# Side-chain swaps in a nanobody against a Lachnospiraceae DUF3783 protein

The target is a DUF3783 domain-containing protein from Lachnospiraceae.

Target sequence: MEQSKILLYNLKSAKGSKIEKLCKRLSIEVKHVVEEEYLNSIGNLAGTLEKKEDNQLNGRTEEAFQDEMFIMVNFTDSLLDQFLKEYRKTHIDSVSLRAIMTPNNQVWNSYELYHELCRERDAMKAFE

Starting nanobody, numbered sequentially along the chain: EVQLVESGGGLVQAGGSLRLSCVASGIPIASYSLAWYRQPPGNERDWVATISSSRIGYADSVKGRFTVSRDNAKNTLYLQMNSLEPEDTATYYCWDNYFLIWGQGTLVTVSS

A model of the two together, with the target as the first chain:
């Protein structure tokens, strides 16, 4: 079984600490992603893809986003269900930007995923 | 309440085609990321395809054979499956990333 991981962005807060405790109870490895890593692919941050040459990733940053975000890596169906149930049960405030890593998005960098999730969040607000 | 309801599954001969539908309610699919996953018998769910406002992606095993699309007026996601192989036998699920929910699934059986 591949190790389940969660990539946390801008979650060094009390909320982030609660998420880390939940992850520890469920044997989910936690990585806090720093802005210097935002140009690396999601798969590289998760340990599923090799790092590409740094020159190709450096120098093309936009200003680092400050929104909370997390990415679930190698969650089985049962782990995902358990994580979501425990998240609600422990009354941890929500994080609106969240995703499961897939073969499709694992080649994206954090900015690309962030902007996609923001489009989804904003579309849902307009729909309401 | 957000709901995803899949349909269009069935029994088909290898080489054949099927079109799956996923009717969404409570979410605006036009600007939203939805995905197809499949669960082969006795296995975990595998990612098949994603359609978002800006991108479409496919698993390598289905590229060139499957096409994901949407009809915004009907709030419906489609999966066109061509050149089906026995290895495509699975229950196919629609996935919503924002609410982290699955549909009920629709069974596709591909006979040799």
């Amino acid at each position: 079984m591949e190790q389940s991981k969660i990539l946390l962005y801008n979650l060094k807060s009390a909320k982030g600490s609660k998420i880390e405790k939940l992850c520890k109870r469920l044997s989910i490895e936690v990585k806090h992603v720093v802005e210097e890593e935002y140009l690396n692919s999601i798969g590289n941050l998760a340990g599923t893809l090799e790092k590409k040459e740094d020159n190709q990733l450096n120098g093309r940053t936009e200003e680092a986003f400050q929104d909370e975000m997390f990415i679930m890596v190698n969650f089985t169906d049962s782990l995902l269900d358990q994580f979501l149930k425990e998240y609600r049960k422990t009354h941890i405030d929500s994080v609106s930007l969240r995703a499961i890593m897939t073969p499709n998005n694992q080649v994206w960098n954090s900015y690309e995923l962030y902007h996609e999730l923001c489009r989804e969040r904003d579309a849902m607000k307009a729909f309401e | 309440e957000v709901q995803l309801v899949e349909s269009g599954g069935g029994l088909v001969q290898a080489g054949g085609s099927l079109r799956l539908s996923c009717v969404a309610s409570g979410i605006p699919i036009a600007s939203y990321s939805l995905a197809w996953y499949r669960q082969p018998p006795g296995n975990e769910r595998d990612w098949v395809a994603t359609i978002s406002s800006s991108r479409i992606g496919y698993a390598d095993s289905v590229k060139g054979r499957f096409t994901v699309s949407r009809d915004n007026a009907k709030n419906t996601l489609y999966l066109q499956m061509n050149s089906l192989e026995p290895e495509d036998t699975a229950t196919y699920y629609c996935w919503d990333n924002y609410f982290l929910i699955w549909g009920q699934g629709t069974l596709v059986t591909v006979s040799s």

All structures and binding effects described here are computed rather than measured, and they may be mistaken.

## 1. S54Y

In the starting nanobody, S54 of CDR2 hydrogen-bonds to target E116. Swapping it for tyrosine is predicted to be helpful, and this mutant becomes the template for further swaps. The ring lies against target W108 and E112, while binder S33 picks up a bond to E116. The added packing plausibly outweighs the loss of a salt bridge between binder R55 and target E112.

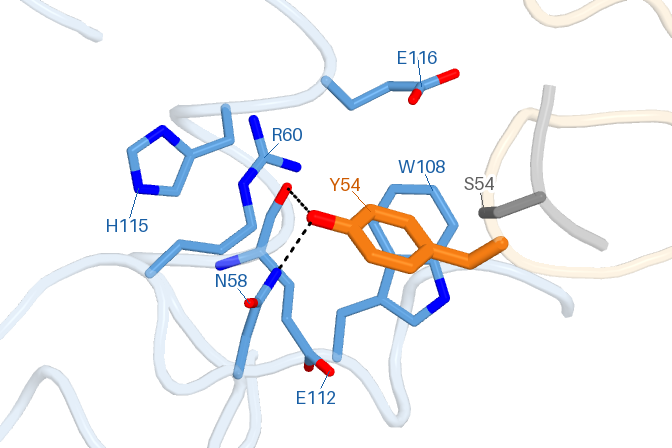
S54Y near target W108, E112 and E116, with the old binder laid onto the new pose (old side chain gray, new orange, target residues blue). In every panel, a dashed line is a polar contact in that particular model; the text follows the consensus of the predictions, so the two can differ.

## 2. Y98L

Leucine replaces Y98 of CDR3, which rests against target E120 and R121 and hydrogen-bonds to the backbone of target S96. Predicted binding is weaker, so the template keeps its tyrosine. The mutant cannot be placed reliably on the target, but leucine has neither a hydroxyl nor a broad ring, and either loss could matter.

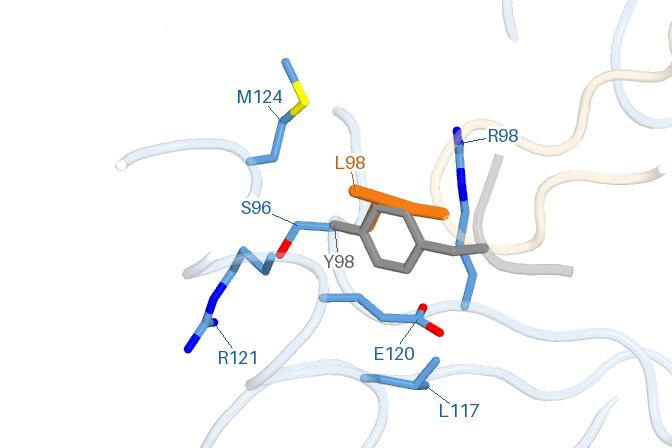
Y98L beside target S96, E120 and R121.

## 3. Y32W and S33G

Two CDR1 residues change together. Y32 contacts target E120, A123 and M124 and bonds to the E120 backbone, while S33 hydrogen-bonds to target E116 and E120. The pair is predicted to be very harmful and is dropped. No dependable pose emerges. Tryptophan may crowd the target helix, and glycine removes a hydroxyl and may loosen the loop, but their effects cannot be separated.

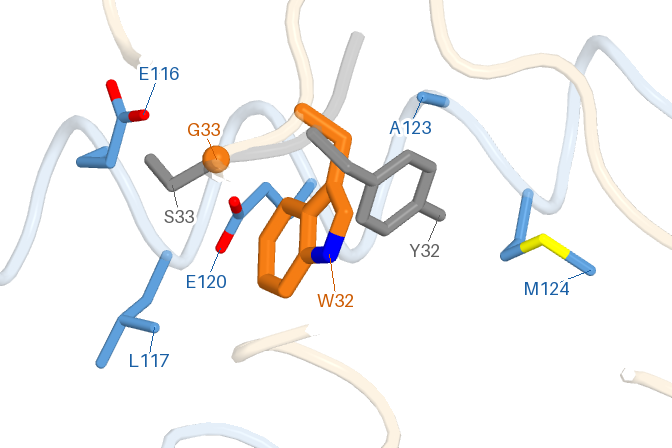
Y32W and S33G laid onto the template's pose, near target E116, E120, A123 and M124.

## 4. G26N

G26 of CDR1, which only grazes target M124 and F127, becomes asparagine. The swap is predicted to be harmless, but it offers no gain and is not kept. Asparagine makes the same faint contact, suggesting that this position lies too near the rim to contribute much.

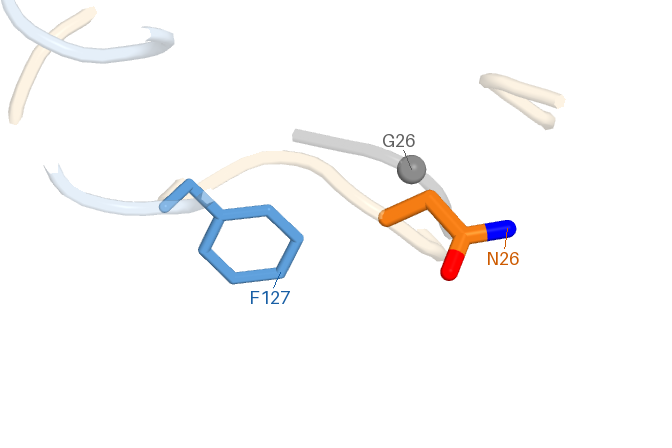
G26N near target F127.

## 5. N97T

N97 of CDR3 sits against I100, in a target strand, and hydrogen-bonds to its backbone. With threonine here, predicted binding is much weaker, and the template stands. The mutant's placement is uncertain. Threonine is shorter and branches close to the main chain, so it may be unable to reproduce the amide's bond.

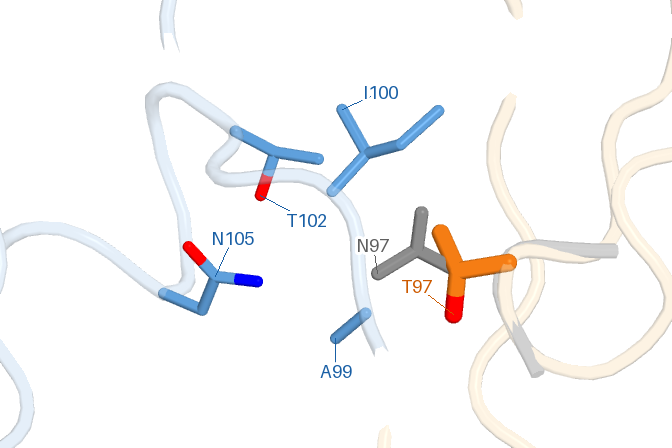
N97T beside target A99, I100 and T102.

## 6. S33A and Y54H

This mutant alters binder S33, which bonds to target E116 and E120, and binder Y54, which leans on target W108 and E112. The combination is predicted to be harmful, and neither swap is retained. Without a trustworthy pose, the cause could be the missing serine hydroxyl, histidine's smaller ring, or both.

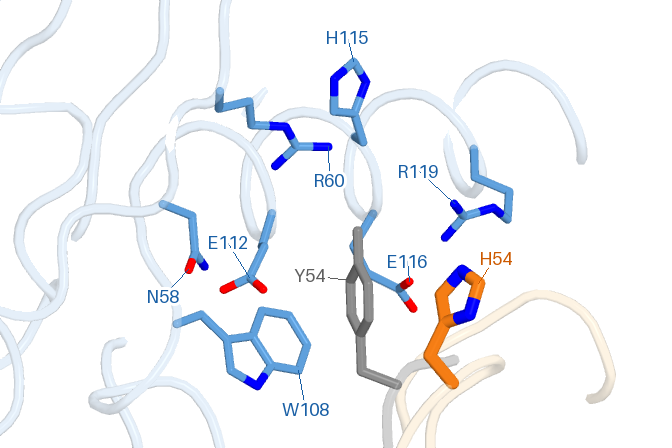
Y54H near target W108, E112 and E116.

## 7. S33R

Arginine replaces binder S33, the hydrogen-bond partner of target E116 and E120. Predicted binding is far weaker, so serine stays. The complex has no well-defined pose. A positive charge might seem suited to these glutamates, but the site probably lacks room for so long a side chain.

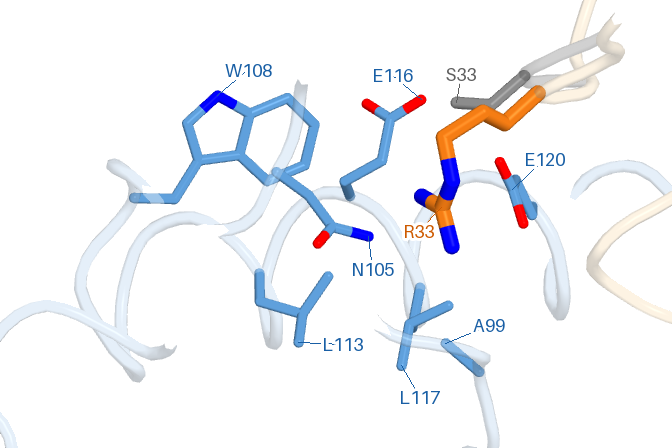
S33R among target W108, E116, L117 and E120.

## 8. I27L

I27 of CDR1, in light contact with target M124 and F127, is swapped for leucine. Predicted binding is essentially unchanged, and the template remains as it is. Leucine brushes the same residues. Elsewhere, binder W95 gains contact with target I100 and binder Y98 loses its bond to target S96, changes that may offset each other.

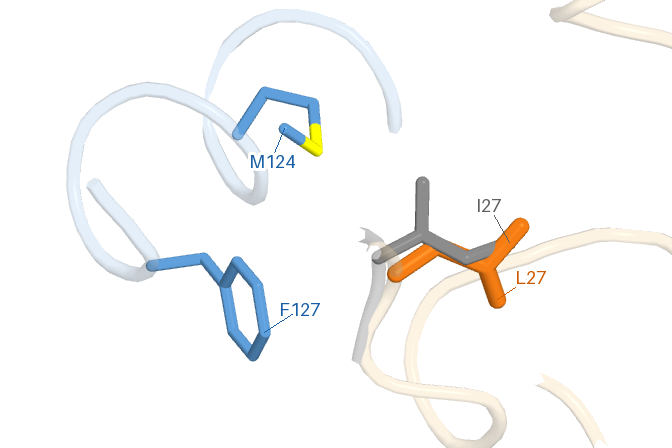
I27L near target M124 and F127.

## 9. S53E

S53 of CDR2 hydrogen-bonds to target E116 and R119, and its backbone also bonds to E116. A glutamate in its place is predicted to be harmful and is not adopted. The new contacts cannot be established, though repulsion from target E116 and loss of the short hydroxyl may outweigh any attraction to R119.

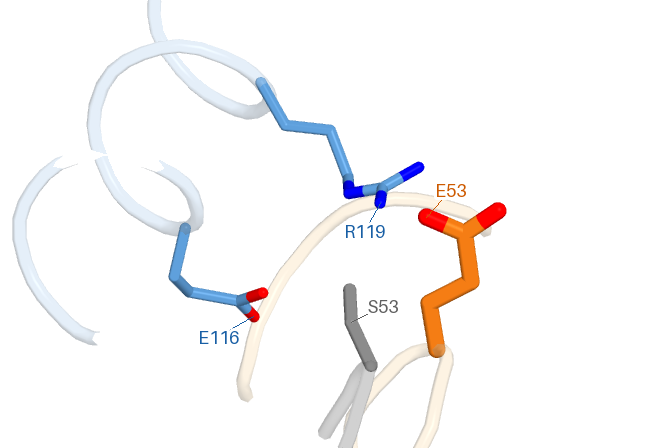
S53E laid onto the template's pose, beside target E116 and R119.

## 10. P28L and N97Y

Leucine replaces binder P28, which rests on target F127, and tyrosine replaces binder N97, which bonds to the backbone of target I100. The mutant's predicted binding is much weaker, and both swaps are discarded. No reliable pose is found. Losing the amide is a plausible cause, given N97T, but removing the proline could also disturb CDR1.

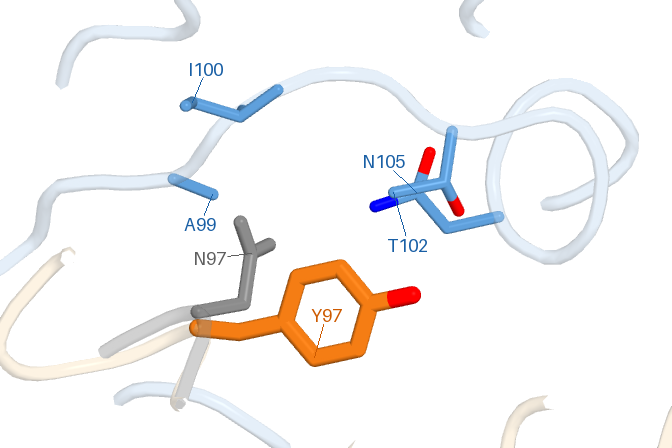
N97Y beside target A99, I100, T102 and N105.

## 11. S53E and G57A

Glutamate again replaces binder S53, the partner of target E116 and R119, now with alanine at binder G57, which skims target N104. Together they are predicted to be harmful, leaving the template unchanged. The pose is unresolved. S53E alone has a similar outcome, so it may account for the loss, and alanine does not rescue it.

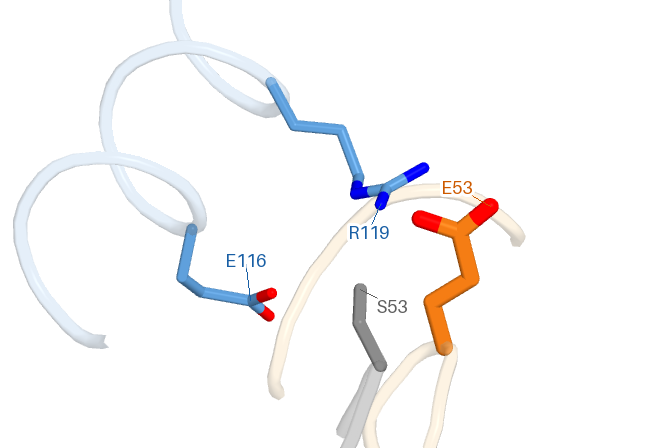
S53E near target E116 and R119, with the double mutant laid onto the template's pose.

## 12. L100W

L100 of CDR3 nestles against target M72, L84 and R98. Swapping it for tryptophan makes predicted binding much stronger, and this mutant becomes the template. The indole keeps those contacts and also reaches target L80, A99 and I100, while binder W95 gains contact with target I100 and T102. Tryptophan appears to fill a largely hydrophobic patch between helix and strands that leucine only partly covers.

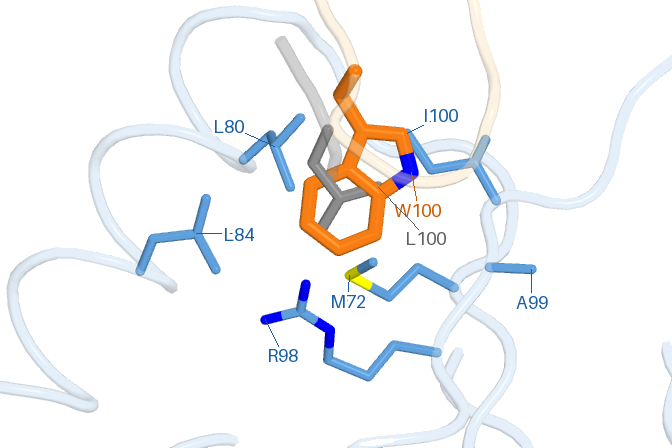
L100W among target M72, L80, L84, R98, A99 and I100.

## 13. A30D

Aspartate replaces A30 of CDR1, which has no consistent contact with the target. The swap is predicted to be harmless, with no clear benefit, and is left out. D30 only just reaches target R119, probably too loosely for the opposite charges to form a useful salt bridge.

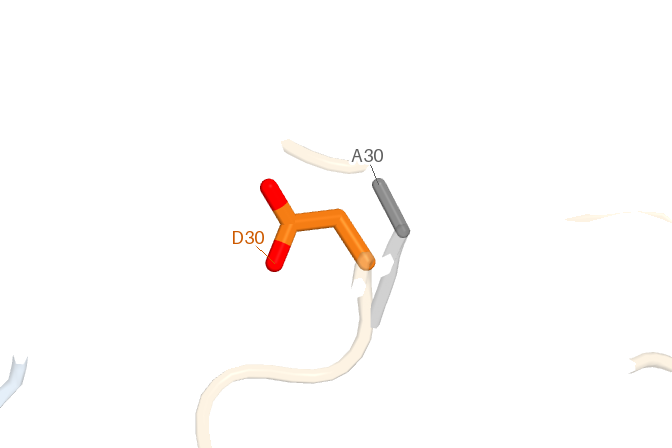
A30D, with no target residue close enough to be drawn.

## 14. S33I and T50Q

Binder S33 now bonds to target E116 and, through its own backbone, to E120, while T50 of CDR2 touches target N104. Changing them to isoleucine and glutamine is predicted to be harmful, so the template holds.

I33 keeps the backbone bond but presses a nonpolar side chain against both glutamates. Q50 adds a bond to target T102, while binder W95 loses contact with T102 and binder Y32 loses its bond to the target E120 backbone. Covering charged groups with hydrocarbon may be costly, although neither swap is tested alone.

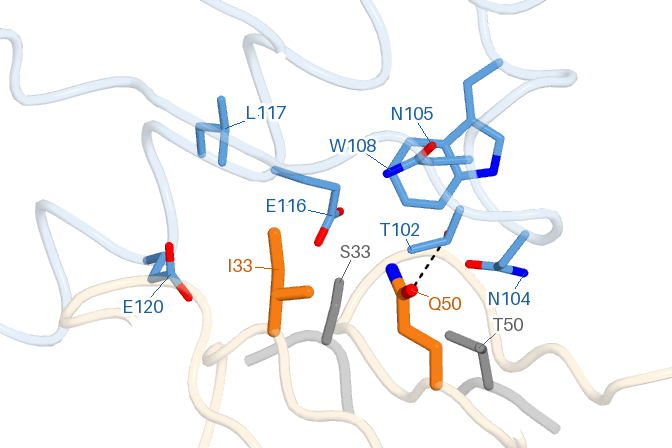
S33I and T50Q near target T102, N104, E116 and E120.

## 15. S31N and Y32I

In CDR1, S31 lightly brushes target R119, E120 and A123. Its neighbour Y32 lies against target E120 and A123 and bonds to the backbones of E120 and M124. Swapping them for asparagine and isoleucine is predicted to be very helpful, and both enter the template.

N31 settles against target A123 and I32 against target E120 and M124. Binder P28 also reaches M124, and binder Y54 gains hydrogen bonds to target E112 and E116. A closer fit along the helix may compensate for the bonds lost from binder Y32, S33 and S53, but neither swap can be credited separately.

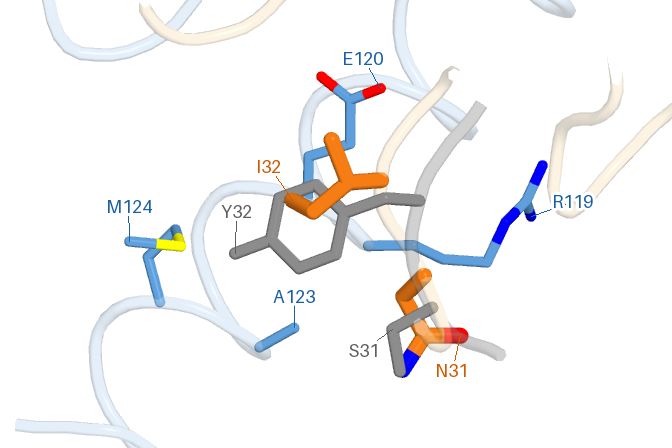
S31N and Y32I beside target R119, E120, A123 and M124.

## 16. S33T

Threonine replaces binder S33, which in this template bonds to target E120 through its backbone alone. Predicted binding is weaker, and serine is retained. Yet T33 adds hydrogen bonds to target E116 and E120, and binder R55 regains its contact with target W108 and its salt bridge to E112. These contacts do not explain the result.

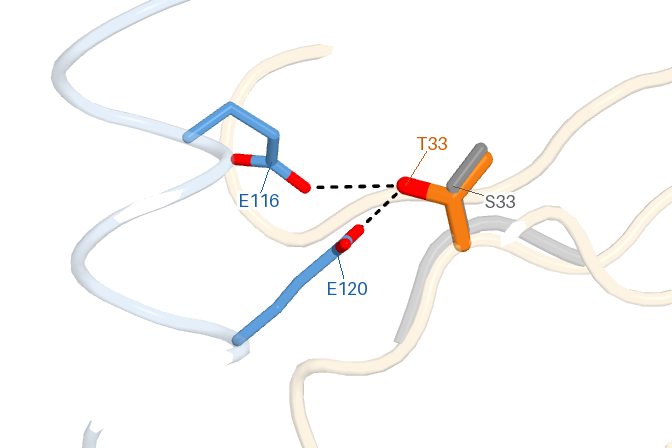
S33T beside target E116 and E120.

## 17. N97V

Binder N97, which touches target A99 and I100 and bonds to the I100 backbone, becomes valine. This swap is predicted to be very harmful and is rejected. The mutant has no convincing pose. Valine's side chain cannot hydrogen-bond, and together with the threonine and tyrosine mutants, the result suggests a need for asparagine's particular reach and polarity.

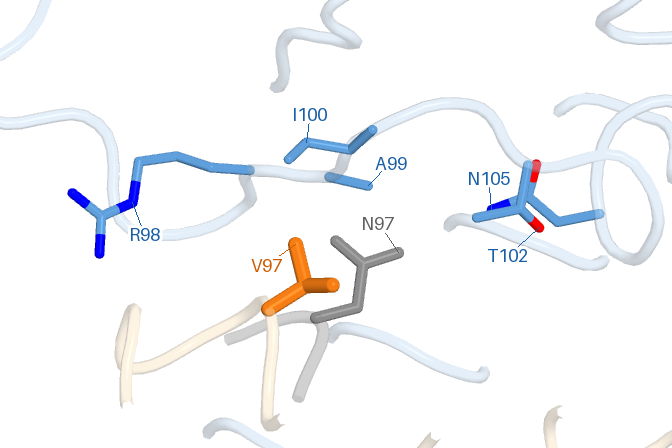
N97V near target A99, I100 and T102.

## What the target wants from a binder

The best design carries S31N, Y32I, S54Y and L100W, and its predicted binding is much stronger than that of the starting nanobody.

Final sequence: EVQLVESGGGLVQAGGSLRLSCVASGIPIANISLAWYRQPPGNERDWVATISSYRIGYADSVKGRFTVSRDNAKNTLYLQMNSLEPEDTATYYCWDNYFWIWGQGTLVTVSS

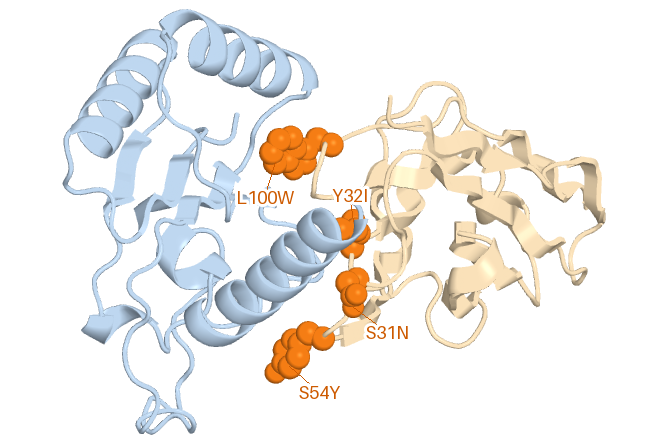
The whole final complex, with the target pale blue, the binder pale orange and the side chains that differ from the start as orange spheres.

The predictions favor large aromatic side chains at two binder positions: tryptophan at 100, on the hydrophobic patch around target M72, L80 and L84, and tyrosine at 54, against target W108 and E112. Along the target helix bearing E120, A123 and M124, they favor binder N31 and I32 as a pair, and tyrosine over leucine at 98. Binder R45, W47 and W95 also contact the target, though their importance is untested.

Elsewhere the predictions favor keeping the binder's small polar residues: asparagine at 97 for the target strand's backbone, and serine at 33 and 53 beside the helix's glutamates. They argue against replacing that amide, enlarging residue 33 even when hydrogen bonds are gained, or placing glutamate at 53. At the binder's peripheral positions 26, 27 and 30, the swaps tried make little predicted difference.